Client: How does a small helical binder grip a site on Endonuclease V where greasy prolines, isoleucine and leucine sit beside charges of both signs?

The target sequence: MEIRETHLFNLTPGEAARLQEALRARVRLSGDMGEVSLLAGADASYTKGSDEIYAVAVALRYPDLTVVERVSASAKTSFPYIPGLLTFREGPALLEAFRRLRSEPDVIFFDGQGIAHPRGLGIASHMGVLLDRPAVGVAKSLLVGTAAEPGAGRGSASPIRHHGETIGMAVRTKERTKPVYVSVGHRIALSQAVDLVLATARGYRLPEPTRQAHLFANAARRAGSGEDRQTDLLPPDAPGEE

The starting binder, 67 residues long: DKEERELDQEWLRLHRELKELKKAGKVSKKEMKAGQKYLNAAFDKPPETRRILYKKLDAFLKAKKAQ

Modelled complex:
Amino acid sequence: MEIRETHLFNLTPGEAARLQEALRARVRLSGDMGEVSLLAGADASYTKGSDEIYAVAVALRYPDLTVVERVSASAKTSFPYIPGLLTFREGPALLEAFRRLRSEPDVIFFDGQGIAHPRGLGIASHMGVLLDRPAVGVAKSLLVGTAAEPGAGRGSASPIRHHGETIGMAVRTKERTKPVYVSVGHRIALSQAVDLVLATARGYRLPEPTRQAHLFANAARRAGSGEDRQTDLLPPDAPGEE
Amino acid sequence: DKEERELDQEWLRLHRELKELKKAGKVSKKEMKAGQKYLNAAFDKPPETRRILYKKLDAFLKAKKAQ
């Protein structure tokens, strides 16, 4: 797909933070999506200690969630691993993956934060602005803010509160599993993002765009890295979640 | 501007030195993690705060390098 805008990613952390603050002003917390017929999920994966980032985009027809396209790309990064600046590691590979994508998704799901971020520009917001597409952040844990535990039933939700504002929703997508943390990326209202996450969570904690992207990102990483050449459903050294 | 550029470069220098001292066995795994957390908390602070924080970390790393 056409990439409307790029910037330099090889920045210092201070420069990156200032760029995030500048780009935050361009994030739109509402938009008219019209009829939603095509979704994408995006994710990136890497082996600890490697500079290689493997990015994917997966297009799914909506509402049946049939995968219609998968693309992958890789890029080396010299940007340090810093929570809140991961887009500067993953962004080049993600943009290349989206450049290869032929489909034109109506909404893109990112595995990570939208505005629920220290500078209001998580990966979903950052990519949403650069791609100029409606984007949703679906994260497995909070980066900033606090949320009460949502109710046990599927569809239960609690606001993510930060500095007196609601910046997202903790959403129970599946009973007896941890909630997902939903935030606006770009050009979507929070209620619409939550509705889409629930509509696409089909028996799993993660919505299908995110889940399919995660599965494909791991496959792309293992194939590209030459790591053991085995197909693992779960990485043996998966980082702790909290 | 010039002050911001200097502080941005000092962050990178300290980050690189911390990693090199860890590789050389002069800082522990725990010290490496603490130093990285320290740097991750500093890069978006006001300039005067960053100068203080970077000077403190630099002194620590210099002491470790000298051992």

Consultant: It has to cover nonpolar surface while accommodating the charges nearby. The target presents helical P13, G14, E15, A17 and R18, along with loop residues T12, P80, I82, P83, L85 and R119. Every structure and every verdict on binding here is computed, not measured. Each mutant is built on the incumbent, the best design so far, and compared with it.

Client: Take binder substitutions K37→A, F43→D, D44→K and F60→Y. F43, on helix 2, rests against target P13, A17, I82, L85 and R119, and loop residue D44 forms a salt bridge with R119. K37 and F60 have no stable target contacts. Would these disrupt binding?

Consultant: Yes, predicted binding falls sharply, and no reliable pose emerges. Putting a carboxylate on a greasy patch and a lysine beside an arginine are both plausible causes, but their effects cannot be separated.

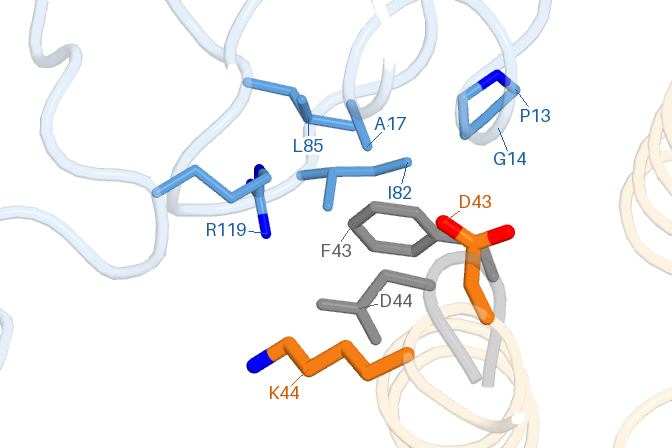
Binder F43→D and D44→K overlaid on the incumbent's pose near target I82, L85 and R119, with old side chains gray, new ones orange and target residues blue. Dashes in these pictures mark polar contacts in a single prediction; some don't hold up in repeat predictions, and the text doesn't count them.

Client: Classify E4→K, D8→F, Q36→M and F43→Y as increasing, decreasing or not changing binding. On binder helix 1, E4 and D8 both pair with target R18, and D8 also lies against T12 and near E15. F43 covers the nonpolar patch, while Q36 has no lasting contact.

Consultant: Greatly decreased, by prediction, with no trustworthy pose. Losing both acidic partners of R18 may explain it, though no single substitution can be blamed.

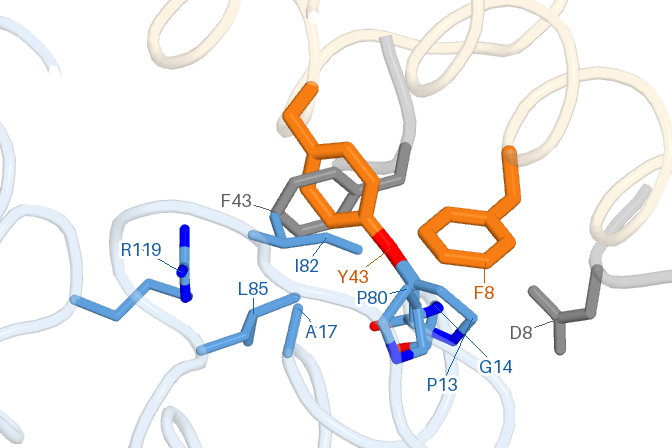
Binder F43→Y and D8→F, with target P13, A17, I82, L85 and R119.

Client: I'm worried D8→Q with D44→W might wreck binding. Those aspartates pair with target R18 and R119, respectively. Should I be?

Consultant: Yes, binding is predicted to be much worse, and the binder has no dependable placement. Neither replacement is charged, so neither could preserve its salt bridge.

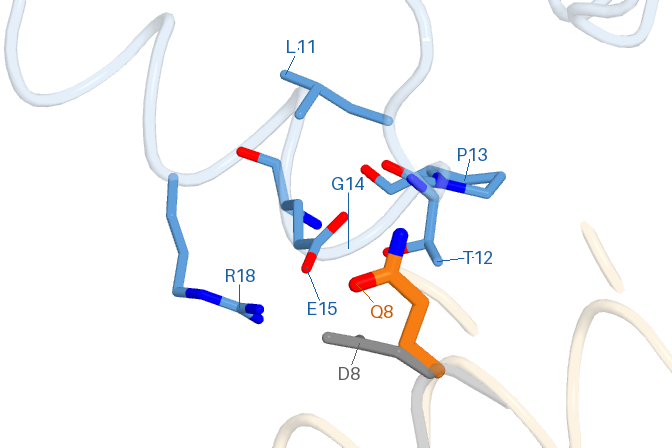
Binder D8→Q overlaid on the incumbent's pose, beside target T12, E15 and R18.

Client: Would E4→Q, L12→P, H15→R and N40→E disrupt binding? Binder E4 pairs with target R18, L12 leans on T12, H15 grazes P80, and N40 rests on I82.

Consultant: Yes, predicted binding weakens. Q4 touches R18 without a salt bridge, P12 lets go of T12, R15 still only grazes P80, and E40 meets Y81 and I82. Binder D8 moves from T12 and E15 toward G14, D44 gains a hydrogen bond to the target's G84 backbone, and binder R50 leaves the vicinity of R18. Proline's tendency to distort helices may contribute, as may the lost charge pair.

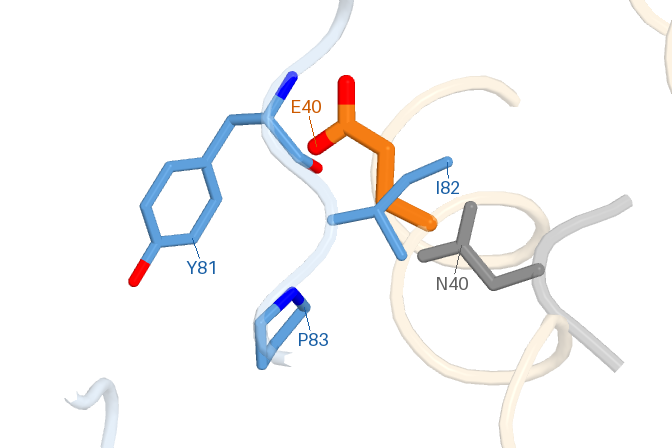
Binder N40→E beside target Y81, I82 and P83.

Client: How would you classify E4→M alone, at the glutamate that pairs with target R18?

Consultant: Decreased, in the prediction. M4 lies against R18, but in this setting nonpolar contact apparently does not repay the lost salt bridge. The starting binder remains the incumbent.

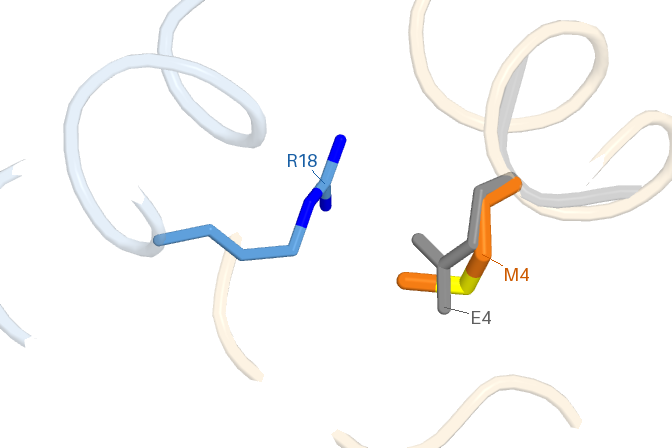
Binder E4→M beside target R18.

Client: Should I worry about D8→N? The aspartate touches target T12 and pairs with R18, but also sits near the like charge of E15.

Consultant: Yes, predicted binding drops steeply and no convincing pose remains. Asparagine keeps nearly the same shape without the charge, so the attraction to R18 probably matters more than any repulsion from E15.

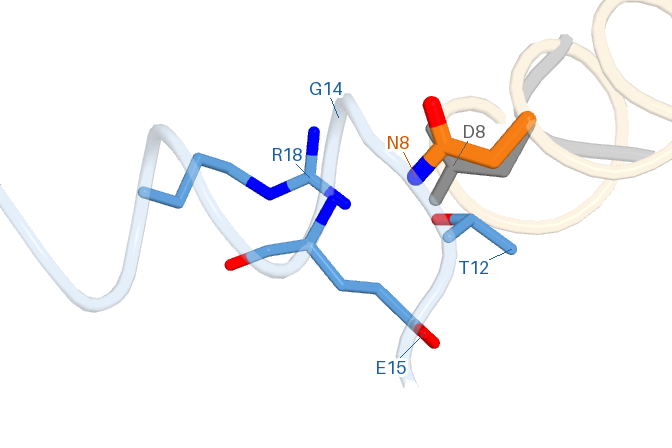
Binder D8→N overlaid on the incumbent's pose, with target T12, G14, E15 and R18.

Client: Would E4→S together with D8→N disrupt binding? Both original acids pair with target R18.

Consultant: Yes, severely, according to the prediction, which again finds no reliable pose. D8→N does that by itself, so all we learn about serine is that it offers no rescue.

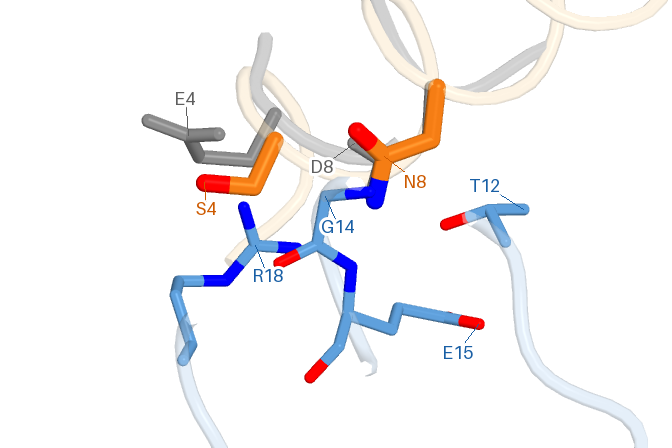
Binder D8→N and E4→S overlaid on the incumbent's pose, near target E15 and R18.

Client: Classify D8→N with W11→Y. Binder D8 pairs with target R18, and W11, also on helix 1, spreads across P13, P80 and I82.

Consultant: Predicted binding is far lower, with the pose unresolved. The substitution at position 8 is enough to account for that, so tyrosine at 11 cannot be judged.

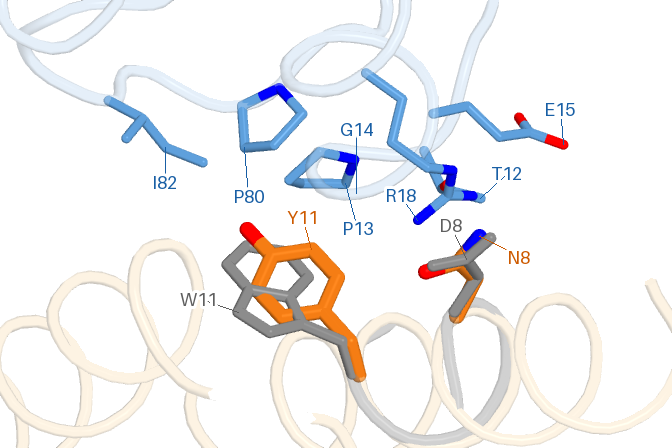
Binder D8→N and W11→Y overlaid on the incumbent's pose, with target P13, R18, P80 and I82.

Client: I'm worried about F43→Y on its own, given that the ring contacts target P13, A17, I82, L85 and R119. Should I be?

Consultant: No, it is expected to enhance binding. Y43 keeps all those contacts and adds a hydrogen bond to R119. Tyrosine seems to suit a greasy patch with a polar edge, where its ring covers the patch and its hydroxyl can find a partner. This mutant becomes the incumbent, and its success suggests that the earlier mutant containing Y43 suffered from its other substitutions.

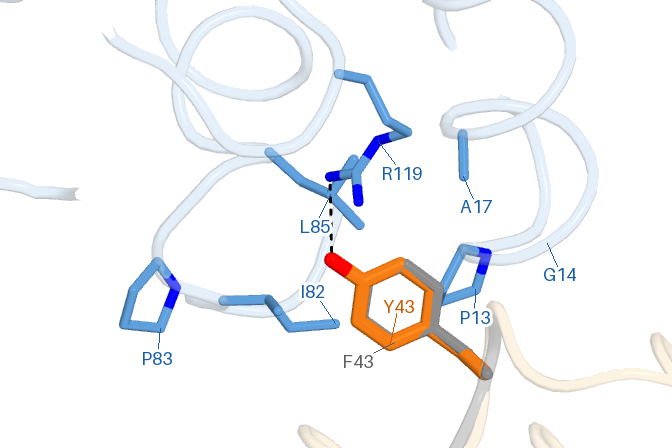
Binder F43→Y among target P13, A17, I82, L85 and R119.

Client: Would E4→D, D8→S, Q9→K and D44→E disrupt binding? Binder E4 and D8 pair with target R18, Q9 just brushes T12, and D44 pairs with R119.

Consultant: Yes, predicted binding is much poorer and the placement is uncertain. Positions 4 and 44 stay acidic, though their reach changes. Losing the charge at 8 is the likeliest culprit, by analogy with asparagine.

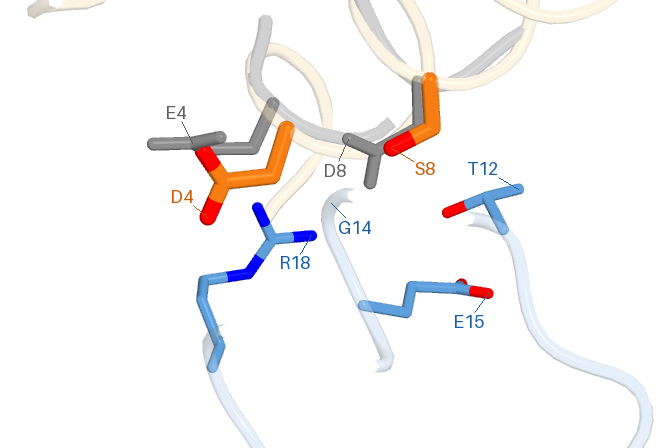
Binder D8→S and E4→D overlaid on the incumbent's pose, near target T12, E15 and R18.

Client: Classify L12→M with H15→Y. On binder helix 1, L12 rests against target T12, and H15 hardly reaches P80.

Consultant: Increased, the prediction says. M12 keeps the contact with T12, while Y15 now sits firmly against P80. Aromatic rings stack well on proline, which may explain the gain, but neither substitution appears alone. Both join Y43 in the new incumbent.

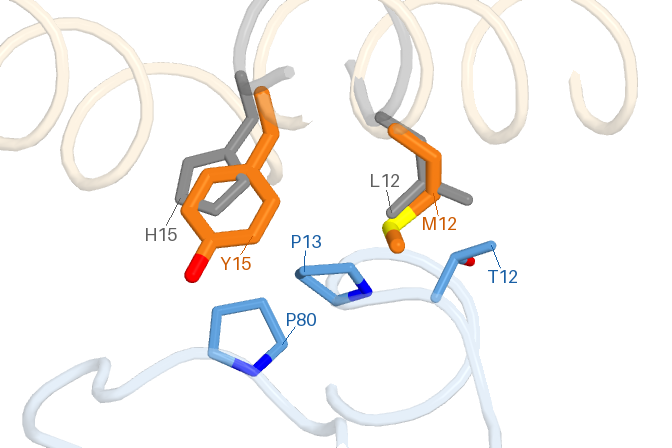
Binder L12→M and H15→Y, with target T12, P13 and P80.

Client: Might E4→M, M32→A, N40→A and R50→Q wreck binding? Binder E4 pairs with target R18, M32 has no persistent contact, N40 touches I82, and R50, on helix 3, sits near the like charge of R18.

Consultant: No, binding is predicted to improve, and all of them enter the incumbent. M4 lies against R18 and A40 against I82, while A32 and Q50 make no stable contact. Removing R50 may relieve repulsion, and alanine suits both a helix and a nonpolar neighbor. Since E4→M alone is unfavorable in the starting binder, either its companions outweigh its cost or that cost depends on context.

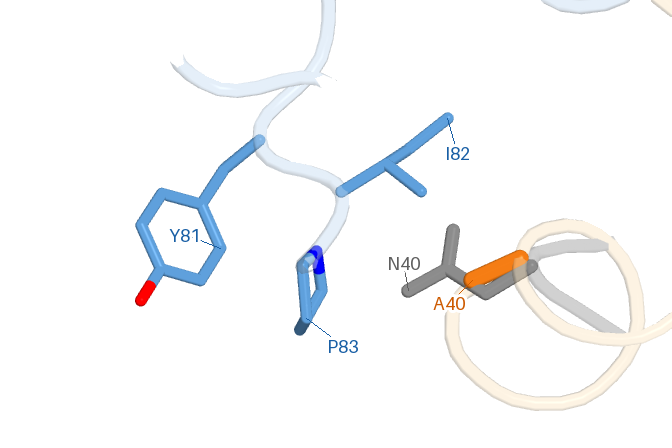
Binder N40→A beside target Y81, I82 and P83.

Client: Would D8→E, M12→I, Y15→R and D44→M disrupt binding? Binder D8 pairs with target R18, M12 touches T12, Y15 lies on P80, and D44 pairs with R119.

Consultant: Yes, the predicted loss is large, with no credible pose. Keeping an acid at 8 is not enough here. Glutamate may be too long, but losing the ring at 15 or the charge at 44 could equally be responsible.

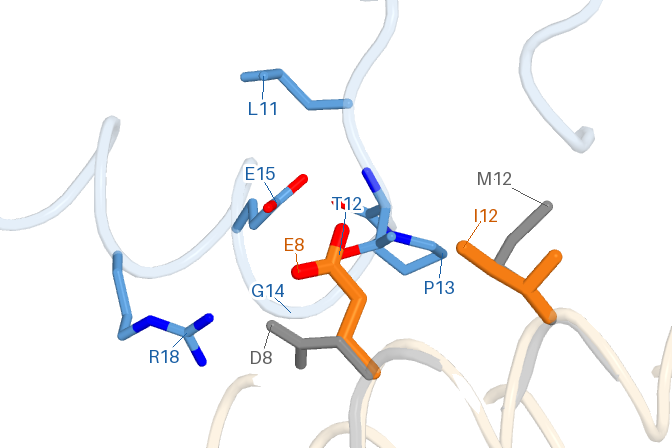
Binder D8→E and M12→I overlaid on the incumbent's pose, near target T12, E15 and R18.

Client: Classify Y43→Q. The tyrosine covers target P13, A17, I82 and L85, and both touches and hydrogen-bonds to R119.

Consultant: Strongly decreased in the model, which settles on no clear pose. Glutamine can form hydrogen bonds but has no broad nonpolar face. Since phenylalanine also supports a pose, the ring is probably the essential part and the hydroxyl a bonus.

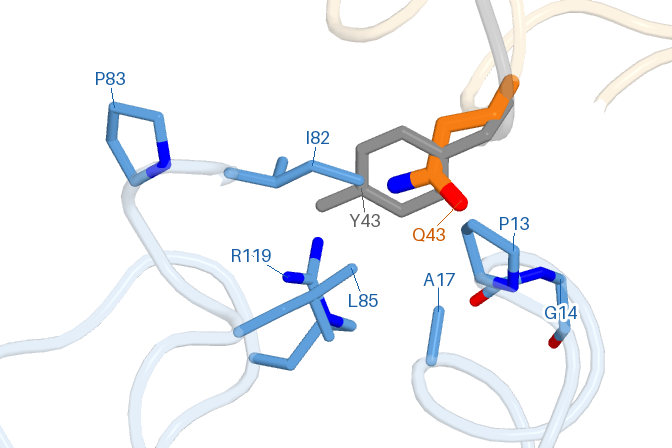
Binder Y43→Q among target P13, A17, I82, L85 and R119.

Client: Should M4→K with D44→F worry me? Binder M4 lies against target R18, and D44 pairs with R119.

Consultant: Yes, binding is expected to be far weaker, and there is no firm pose. Lysine would bring a positive charge toward R18, while phenylalanine would leave R119 without its acidic partner. Either could do the damage.

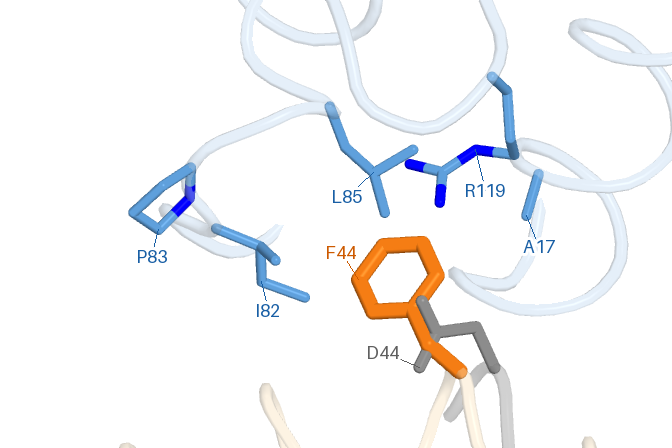
Binder D44→F overlaid on the incumbent's pose, near target P83, L85 and R119.

Client: Would W11→L disrupt binding? The tryptophan spans target P13, P80 and I82.

Consultant: Yes, predicted binding falls a long way, and the binder shifts. L11 reaches P80 and I82 but not P13. Binder M4 and D8 both lose R18, and D8 leaves E15 to touch P13 and hydrogen-bond to the G14 backbone. Binder R5 gains a salt bridge with target E15, yet the new contacts do not compensate. The large indole may be what holds helix 1 in register.

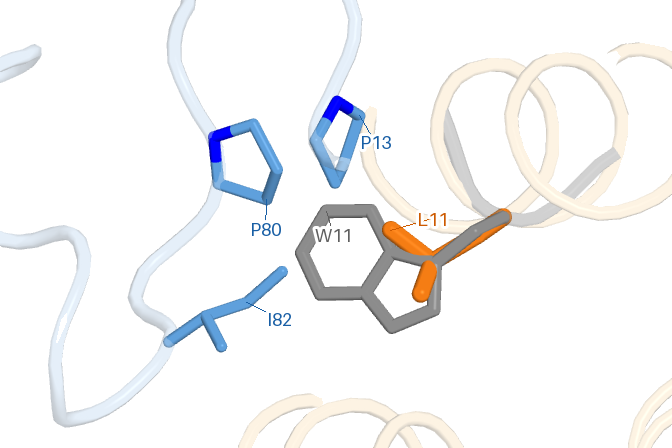
Binder W11→L with target P13, P80 and I82, the incumbent overlaid on the mutant's pose.

Client: Classify M4→E, W11→F, K22→Q and P46→D. Binder M4 touches target R18, W11 spans P13, P80 and I82, and neither K22 nor P46 holds a contact.

Consultant: Greatly decreased, by prediction, with a shifted pose. F11 keeps tryptophan's partners, E4 only skims R18, and Q22 and D46 stay clear of the target. Binder D8 leaves E15 and trades its R18 salt bridge for hydrogen bonds to T12 and the G14 backbone. M12 picks up P13, and A40 loses I82. The resemblance to the leucine mutant hints that size matters at 11, though the other substitutions cloud that inference.

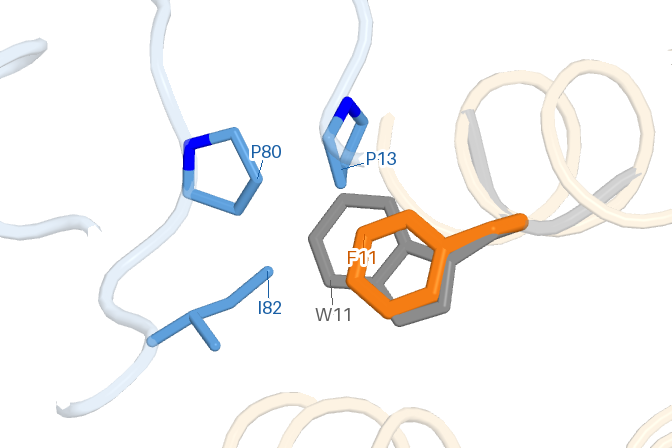
Binder W11→F with target P13, P80 and I82, the incumbent overlaid on the mutant's pose.

Client: Which design is best overall?

Consultant: The incumbent carrying E4→M, L12→M, H15→Y, M32→A, N40→A, F43→Y and R50→Q. Its predicted binding is far better than the starting binder's, and its interface is modelled with confidence.

Its sequence: DKEMRELDQEWMRLYRELKELKKAGKVSKKEAKAGQKYLAAAYDKPPETQRILYKKLDAFLKAKKAQ

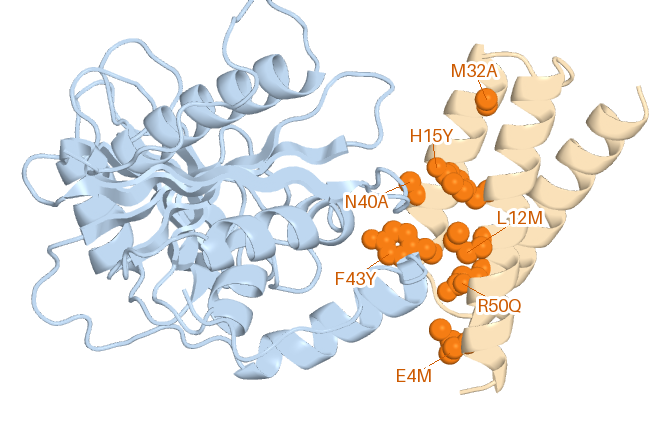
The final complex, with the target pale blue, the binder pale orange and side chains that differ from the start as orange spheres.

Client: So what does this target want from a binder?

Consultant: The predictions favor large aromatics on its nonpolar surface and acids facing its arginines. Single substitutions give the firmest evidence for tyrosine at binder position 43, covering the greasy patch and hydrogen-bonding to target R119; tryptophan at 11, spanning P13, P80 and I82; and aspartate at 8, pairing with R18. Aspartate at 44, opposite R119, also looks worth keeping, although it only ever changes alongside other residues.

Methionine at 12, tyrosine at 15, alanine at 40 and a neutral residue at 50 are favored as parts of groups. Position 4 accepts methionine in the improved design, though glutamate does better in the starting one. The predictions argue against neutralizing D8, shrinking W11 or removing the ring at 43, and more tentatively against proline within helix 1 or positive charges facing R18 and R119.